# A nanobody on the face of HypC, step by step

The surface this binder covers is a mixed one: greasy side chains from a helix and neighboring strands, with charged residues around them. It belongs to HypC from Sulfolobaceae, a protein that helps mature hydrogenase enzymes. The binder is a nanobody, a single antibody domain that reaches its target mainly through three loops, CDR1 to CDR3. All structures and effects here are computed by a structure prediction model, not measured, and real binding may differ.

Target sequence: MEYDPYDIAHVGKIIEIQGEEARVDFNGIIRNVKISLVNAKVGDYVLVHAGYAIKVLNAEEVEEDLKNKLKSLLSD

Starting nanobody: EVQLQASGGGLVQAGGSLRLSCAASRSIFSVLLSGWYRQAPGKQRELVASILNNGNTIYPDSVKGRFAISRDNAENTVYLQMNSLKPEDTAVYYCNTIYDNLREFWGQGTQVTVSS

Folding the sequences together gives this model.
């Protein structure tokens, strides 16, 4: 089964923080994201929903997200 | 595996109210977020409400003040209260849940039709 393009959450890497906002890198696409709901640092990976970082991910969670996306893509 | 069942749609006059339910087949304690989306014919699916595990809610401007998402953990159910409905709210409504292991599950849609 292909990865559903309606996936509502995106994983990105924080590359800069200014106050309660951060610049987040989504595989080369940089967006401003509100980080008021999490305690995050530059270099952290975050799950982003509706313009907010909602969870700071550890390495295992980032790896699991990648596995789920690959599994969905390869399910054909 | 998690099954989500959305219900509560129907036909309602403009200005009316509906309450949608999304019942989960397993506990929602480990849920990162639950959300409601809608899709009208020929349009992209759009977020109408989400509730995070900490209780914070997010709404787009088009429904803010009219729609309210809530959660009942004892019943493993997420609700969408829709008030002051407009014909523009006509769509198929879908619920989803993302668990803390980042797995995402979707319910089947429920039709909401608002007559003028």
């Amino acid at each position: 089964m292909e990865y559903d393009p309606y996936d509502i959450a995106h994983v990105g890497k924080i590359i800069e923080i200014q106050g309660e906002e951060a610049r987040v890198d989504f595989n080369g696409i940089i967006r401003n994201v509100k980080i008021s709901l999490v305690n995050a640092k530059v270099g952290d990976y975050v799950l982003v929903h509706a313009g907010y970082a909602i969870k700071v991910l550890n390495a295992e969670e980032v790896e699991e997200d990648l596995k789920n996306k690959l599994k969905s893509l390869l399910s054909d | 595996e998690v099954q989500l069942q959305a219900s509560g749609g129907g036909l309602v006059q403009a200005g009316g109210s509906l309450r949608l339910s999304c019942a989960a087949s397993r506990s929602i304690f480990s849920v990162l977020l639950s959300g409601w989306y809608r899709q009208a014919p020929g349009k992209q699916r759009e977020l109408v409400a989400s509730i995070l595990n900490n209780g914070n809610t997010i709404y787009p401007d088009s429904v803010k003040g009219r729609f309210a998402i809530s959660r009942d953990n004892a019943e493993n159910t997420v609700y969408l209260q829709m008030n002051s409905l407009k014909p523009e709210d006509t769509a198929v409504y879908y619920c989803n849940t993302i668990y803390d292991n980042l797995r995402e599950f979707w319910g089947q849609g429920t039709q909401v039709t608002v007559s003028s």

Residues are counted sequentially along each chain, not by an antibody scheme. In the starting model, binder Tyr37, Ile98 and Trp106 rest on target Ile8, Leu33 and Leu47 on His49, and Leu52 on Ile54. Binder Ser50 hydrogen-bonds to His49, while Leu102 meets Leu57 and Glu61. This design is the first incumbent; each step is judged against the incumbent of the moment.

## Step 1: S50T/L52F

Problem: Ser50 and Leu52 both sit in CDR2 of the binder. What happens if each gains bulk, S50T keeping the hydroxyl and L52F adding an aromatic ring?

Solution: The pair is computed to be unfavorable, and the incumbent stays. Ser50 had hydrogen-bonded to target His49 and Leu52 had lain against Ile54; neither replacement is placed with confidence. The added size may not fit here, though the two effects cannot be separated.

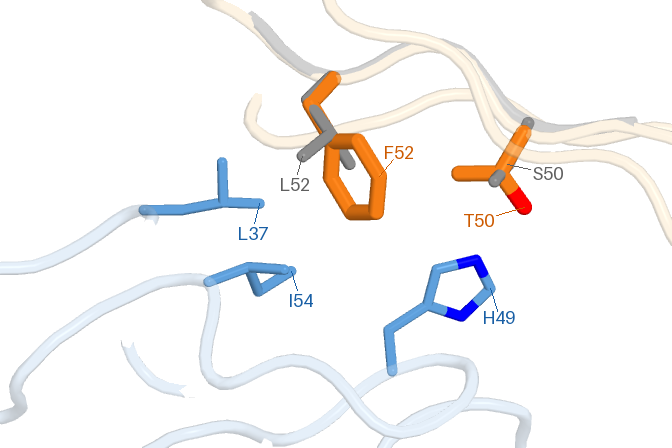
S50T/L52F laid onto the earlier design's pose, old side chains gray and new ones orange, with target Leu37, His49 and Ile54 in blue. These views use one predicted model apiece and draw its polar contacts as dashes; the text counts only contacts that most of the models share.

## Step 2: N56G

Problem: Asn56 lies further along CDR2. Does the binder need a side chain here, or will N56G do as well?

Solution: Removing it is computed to be neutral, so the incumbent is kept. Asn56 only grazed target Leu37, and Gly56 has no lasting contact. Binder Leu102 also loses its contact with Leu57, yet the ranking hardly moves. Probably Asn56 had little to lose.

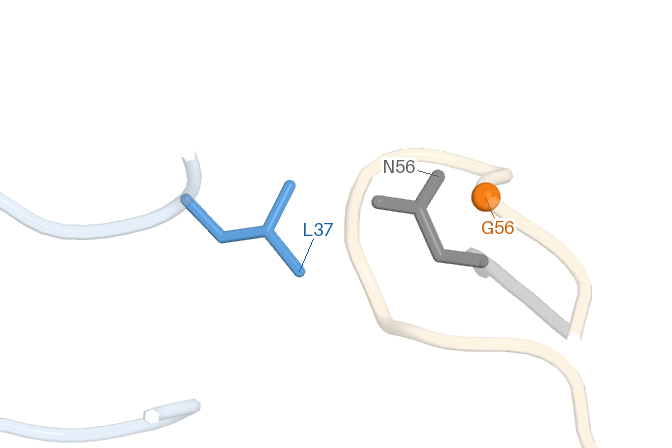
N56G beside target Leu37.

## Step 3: N56R/R103E

Problem: What if position 56 gets a long, charged side chain instead, through N56R, while R103E reverses a charge in CDR3?

Solution: Again the change is computed to be neutral, and the incumbent remains. Arg56 now lies against target Leu37, which Asn56 only brushed. Residue 103 has no stable target contact as either Arg or Glu. The extra contact at 56 may count for little because Leu37 offers no charge to pair with Arg.

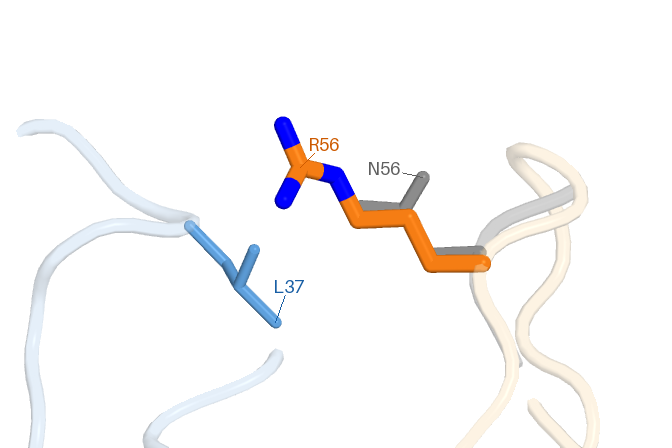
N56R beside target Leu37.

## Step 4: N96F

Problem: Asn96 opens the CDR3 region. How does the interface respond when N96F trades a polar amide for a large aromatic ring?

Solution: This substitution is computed to be favorable and becomes part of the new incumbent. Asn96 made only slight contact with target Ile8; Phe96 sits firmly against it. Binder Leu32 also gains Ile54, while Leu102 gives up Glu61. A nonpolar ring likely suits a nonpolar neighbor better than an amide does.

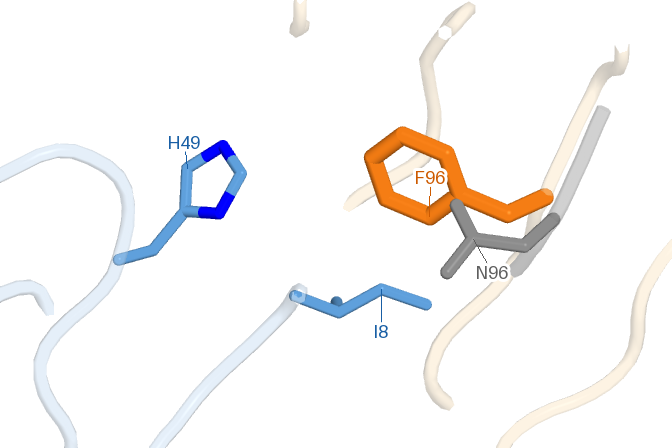
N96F near target Ile8 and His49.

## Step 5: F96M

Problem: Is the ring itself needed at 96, or would the flexible, nonpolar chain of F96M serve?

Solution: Met96 is computed to be unfavorable, so Phe96 stays in the incumbent. Both side chains pack against target Ile8, but the whole pose shifts, and the backbone of binder Asp100 picks up a hydrogen bond to Lys55. That gain does not rescue the design; perhaps the flat aromatic surface matters.

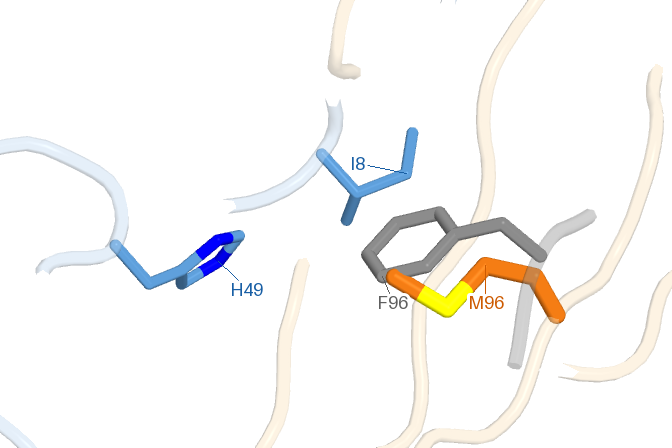
F96M near target Ile8 and His49.

## Step 6: F96L/L102S

Problem: Two CDR3 residues change together: F96L shortens a nonpolar side chain, and L102S swaps one for a small hydroxyl. Can the interface absorb both?

Solution: The combination is computed to be unfavorable and is not carried forward. Leu96 makes only glancing contact with target Ile8, where Phe96 had packed. Leu102 had lightly touched Leu47, Glu61 and Asp65; Ser102 instead packs on and hydrogen-bonds to Asn68. Binder Leu33 also loses Ile54. Lost nonpolar surface is a likely cause, but the blame cannot be divided.

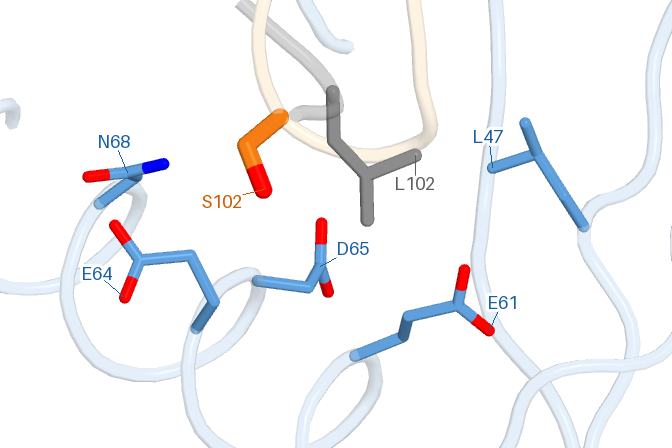
L102S near target Leu47, Glu61, Glu64, Asp65 and Asn68.

## Step 7: I98V/E104R

Problem: Also in CDR3, I98V trims a nonpolar side chain slightly, while E104R turns a negative charge positive. How does the target's surface receive them?

Solution: Together they are computed to be strongly favorable, and both enter the incumbent. Val98 keeps the contact with target Ile8. Glu104 had also packed there; Arg104 instead packs on Pro5 and Tyr6, hydrogen-bonds to the backbone of Ala9 and forms a salt bridge with Asp65. Elsewhere, binder Tyr37 gains His49, Gln39 a hydrogen bond to Tyr3, and Arg45 a salt bridge with Asp7. Opposite charges at 104 and Asp65 offer a plausible reason, though the pair was not split.

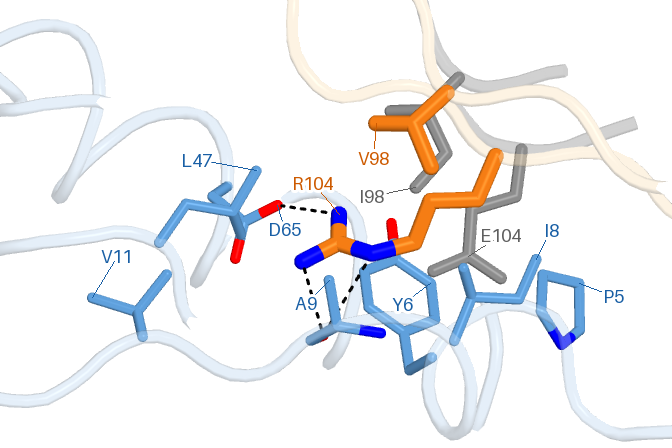
I98V/E104R near target Pro5, Tyr6, Ile8, Ala9, Val11, Leu47 and Asp65.

## Step 8: I58K/R104E

Problem: R104E restores the earlier acid in CDR3, while I58K puts a positive charge in CDR2. Does the interface tolerate this?

Solution: The pair is computed to be strongly unfavorable, and the incumbent stands. Ile58 had packed on target Tyr52, and Arg104 had held Pro5, Tyr6, Ala9 and Asp65. Neither new side chain is positioned reliably. Glu104 would bring a negative charge toward Asp65, a likely penalty, but Lys58 may share the blame.

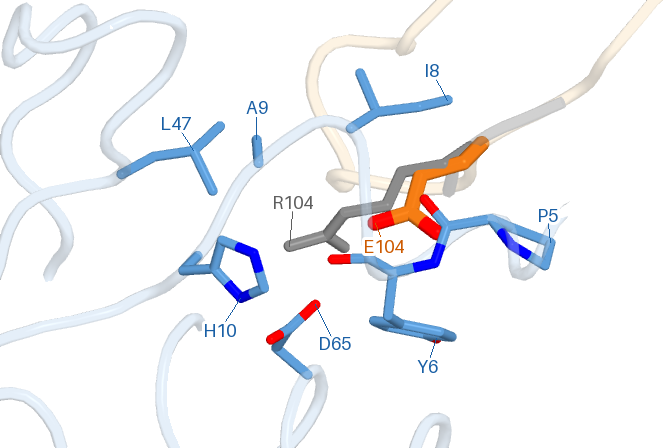
R104E laid onto the earlier design's pose, with target Pro5, Tyr6, Ile8, Ala9, His10, Leu47 and Asp65.

## Step 9: I58D/F105W

Problem: What if position 58 turns acidic through I58D, while F105W enlarges an aromatic residue in CDR3?

Solution: These substitutions are computed to be strongly unfavorable; neither is kept. Ile58 had packed on target Tyr52, and Phe105 had just met Ile8. The model is unsure where both replacements go. Swapping a nonpolar side chain for a charged one at 58 is a reasonable suspect, although F105W is not ruled out.

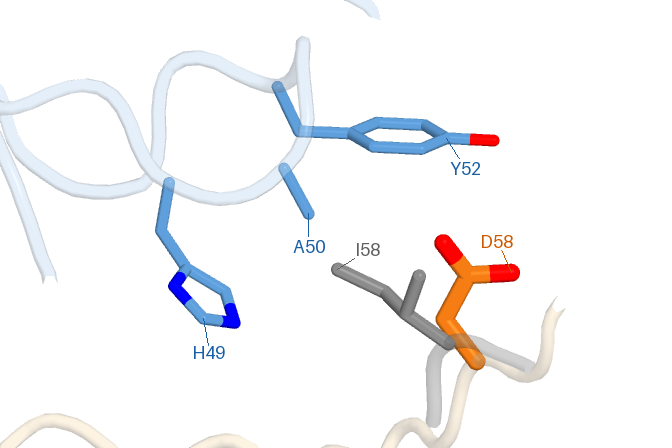
I58D laid onto the earlier design's pose, with target His49, Ala50 and Tyr52.

## Step 10: L102D

Problem: Leu102 sits near the tip of CDR3. Can an acid take its place, as in L102D?

Solution: Alone, this substitution is computed to be strongly unfavorable, and Leu102 remains. It had packed on target Leu57, Glu61 and Asp65, whereas Asp102 has no dependable placement. A negative charge facing two acids would probably be repelled.

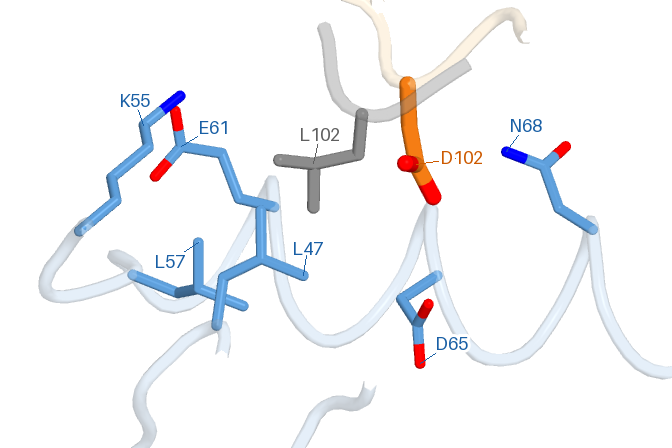
L102D near target Leu47, Lys55, Leu57, Glu61, Asp65 and Asn68.

## Step 11: L102M

Problem: L102M is far gentler, keeping a nonpolar side chain of similar size. Is that close enough?

Solution: Even this is computed to be strongly unfavorable, leaving the incumbent unchanged. Met102 packs on target Leu47 and Leu57 but gives up Glu61 and Asp65. Binder Arg104 gains Ile8, while Leu32 loses Ile54, Tyr37 loses His49 and Gln39 loses its hydrogen bond to Tyr3. Since polarity barely changes, side-chain shape may be what matters.

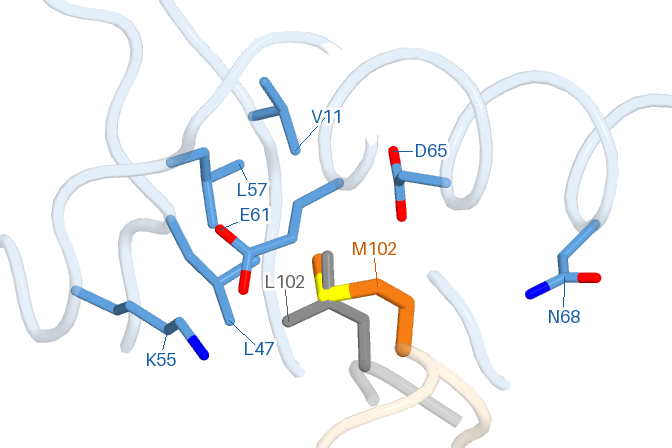
L102M near target Val11, Leu47, Lys55, Leu57, Glu61, Asp65 and Asn68.

## Step 12: L32I/N56S

Problem: Two small changes come together: L32I reshapes a nonpolar side chain in CDR1, and N56S shortens a polar one in CDR2. Do they register?

Solution: They do: the pair is computed to be favorable and joins the incumbent. The contacts do not explain why. Leu32 had packed on target Ile54 and Lys55, yet Ile32 only skims Leu47 and Lys55. Ser56, like Asn56, just reaches Leu37.

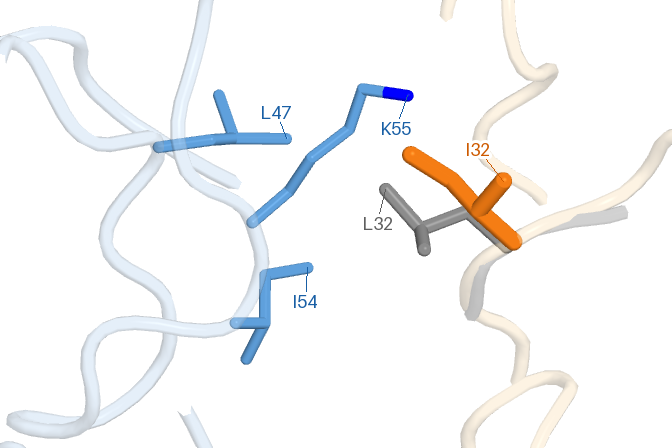
L32I near target Leu47, Ile54 and Lys55.

## Step 13: I32F/F96L

Problem: Would an aromatic ring serve better at 32, as in I32F, while F96L removes the one at 96?

Solution: This exchange is computed to be strongly unfavorable and goes no further. Ile32 had made light contact with target Leu47 and Lys55, and Phe96 had packed on Ile8 and His49. Both new side chains are left without a trustworthy position. Losing the ring at 96 may contribute, but Phe32 could be at fault too.

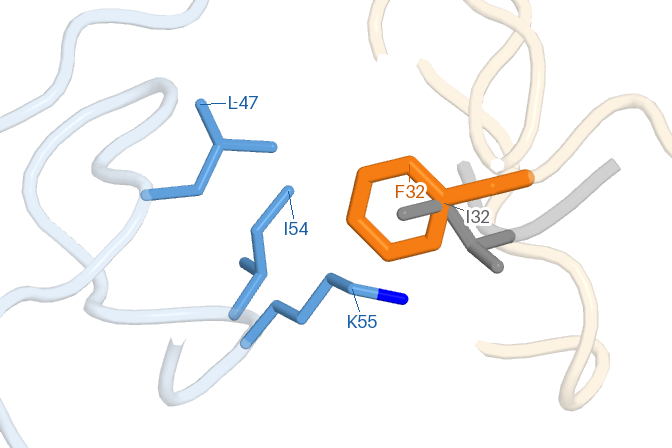
I32F near target Leu47, Ile54 and Lys55.

## Step 14: S56G/I58T

Problem: In CDR2, S56G removes a side chain and I58T makes its neighbor smaller and more polar. What is the cost?

Solution: The two are computed to be strongly unfavorable, so the incumbent holds. Ser56 had barely met target Leu37, and Gly56 keeps no stable contact. Thr58 packs on Ala50 rather than on Tyr52, as Ile58 did. Reduced nonpolar surface at 58 is a possible reason.

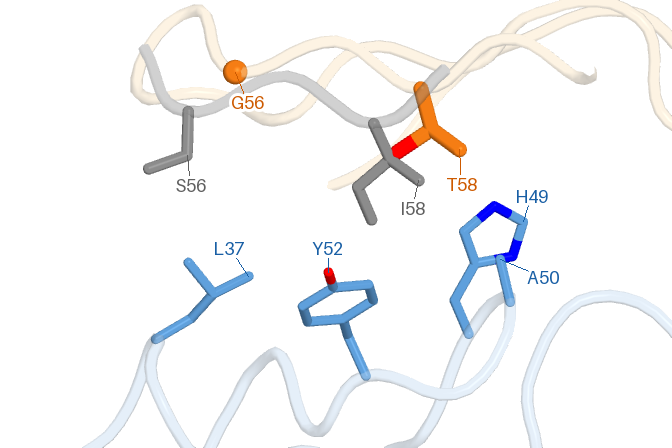
S56G/I58T near target Leu37, His49, Ala50 and Tyr52.

## Step 15: L33N

Problem: Leu33 belongs to CDR1. Can a polar amide of similar size, L33N, stand in for it?

Solution: By itself, L33N is computed to be strongly unfavorable, and Leu33 is retained. Leu33 had packed on target His49 and Ile54; Asn33 still packs on Ile54 but loses His49. A polar group against nonpolar Ile54 is probably a poor match.

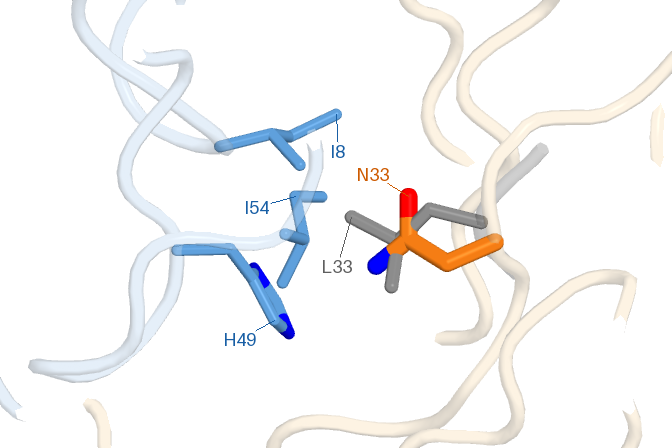
L33N near target Ile8, His49 and Ile54.

## Step 16: S50E/R104F

Problem: S50E brings a larger, charged side chain into CDR2, and R104F replaces a charge with a ring in CDR3. Does either position have room for such a change?

Solution: The pair is computed to be strongly unfavorable and is dropped. Ser50 had hydrogen-bonded to target His49, and Arg104 had packed on Pro5 and Tyr6, bonded to the backbone of Ala9 and paired with Asp65. The replacements have no settled positions in the model. Phe cannot form a salt bridge, a likely loss, though S50E may also do harm.

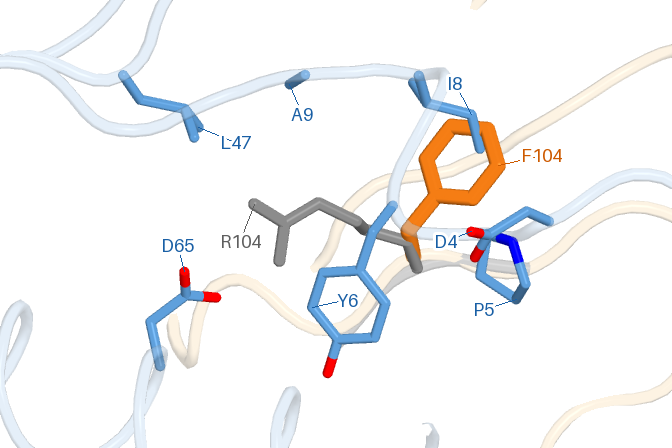
R104F laid onto the earlier design's pose, with target Asp4, Pro5, Tyr6, Ile8, Ala9, Leu47 and Asp65.

## The final design

The incumbent after step 12 is the best overall, computed to be strongly favorable relative to the start. It carries L32I, N56S, N96F, I98V and E104R.

Final nanobody: EVQLQASGGGLVQAGGSLRLSCAASRSIFSVILSGWYRQAPGKQRELVASILNNGSTIYPDSVKGRFAISRDNAENTVYLQMNSLKPEDTAVYYCFTVYDNLRRFWGQGTQVTVSS

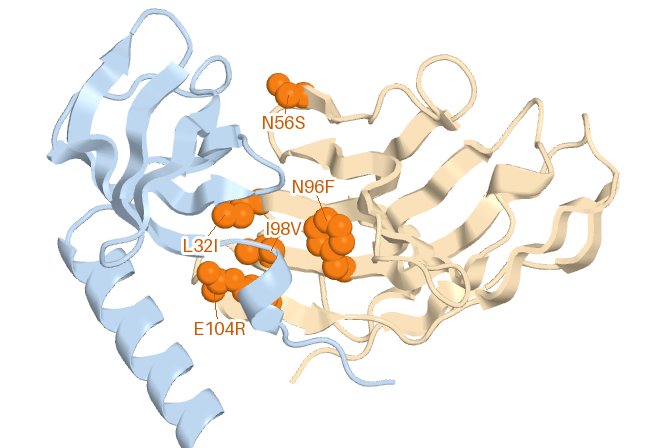
The whole final complex, target pale blue and binder pale orange, with side chains that differ from the start as orange spheres.

## What this target wants from a binder

The predictions favor a nonpolar core with a few well-placed polar contacts. At binder position 96, facing target Ile8 and His49, they favor Phe: Asn and Met each rank lower, and Leu does so in both of its combinations. Position 102 calls for Leu beside Leu57, Glu61 and Asp65; Asp and even Met fail alone, and Ser fares poorly alongside F96L. Leu33 is preferred to Asn against His49 and Ile54.

Arg104 appears valuable for its contacts with Pro5, Tyr6, Ala9 and Asp65, but every change there came with a partner. The same caution covers Ile58, where Lys, Asp and Thr all accompany losses, and Ser50, where Thr and Glu do. Val98 and Ile32 also arrived in pairs, so their own shares are unknown. Position 56 looks forgiving: Gly alone is neutral.

The framework helps too, with Arg45 pairing with Asp7 and Gln39 hydrogen-bonding to Tyr3. What the predictions advise against is an acid at 102, a polar swap at 33, and, less certainly, charge at 58 or the loss of Arg at 104.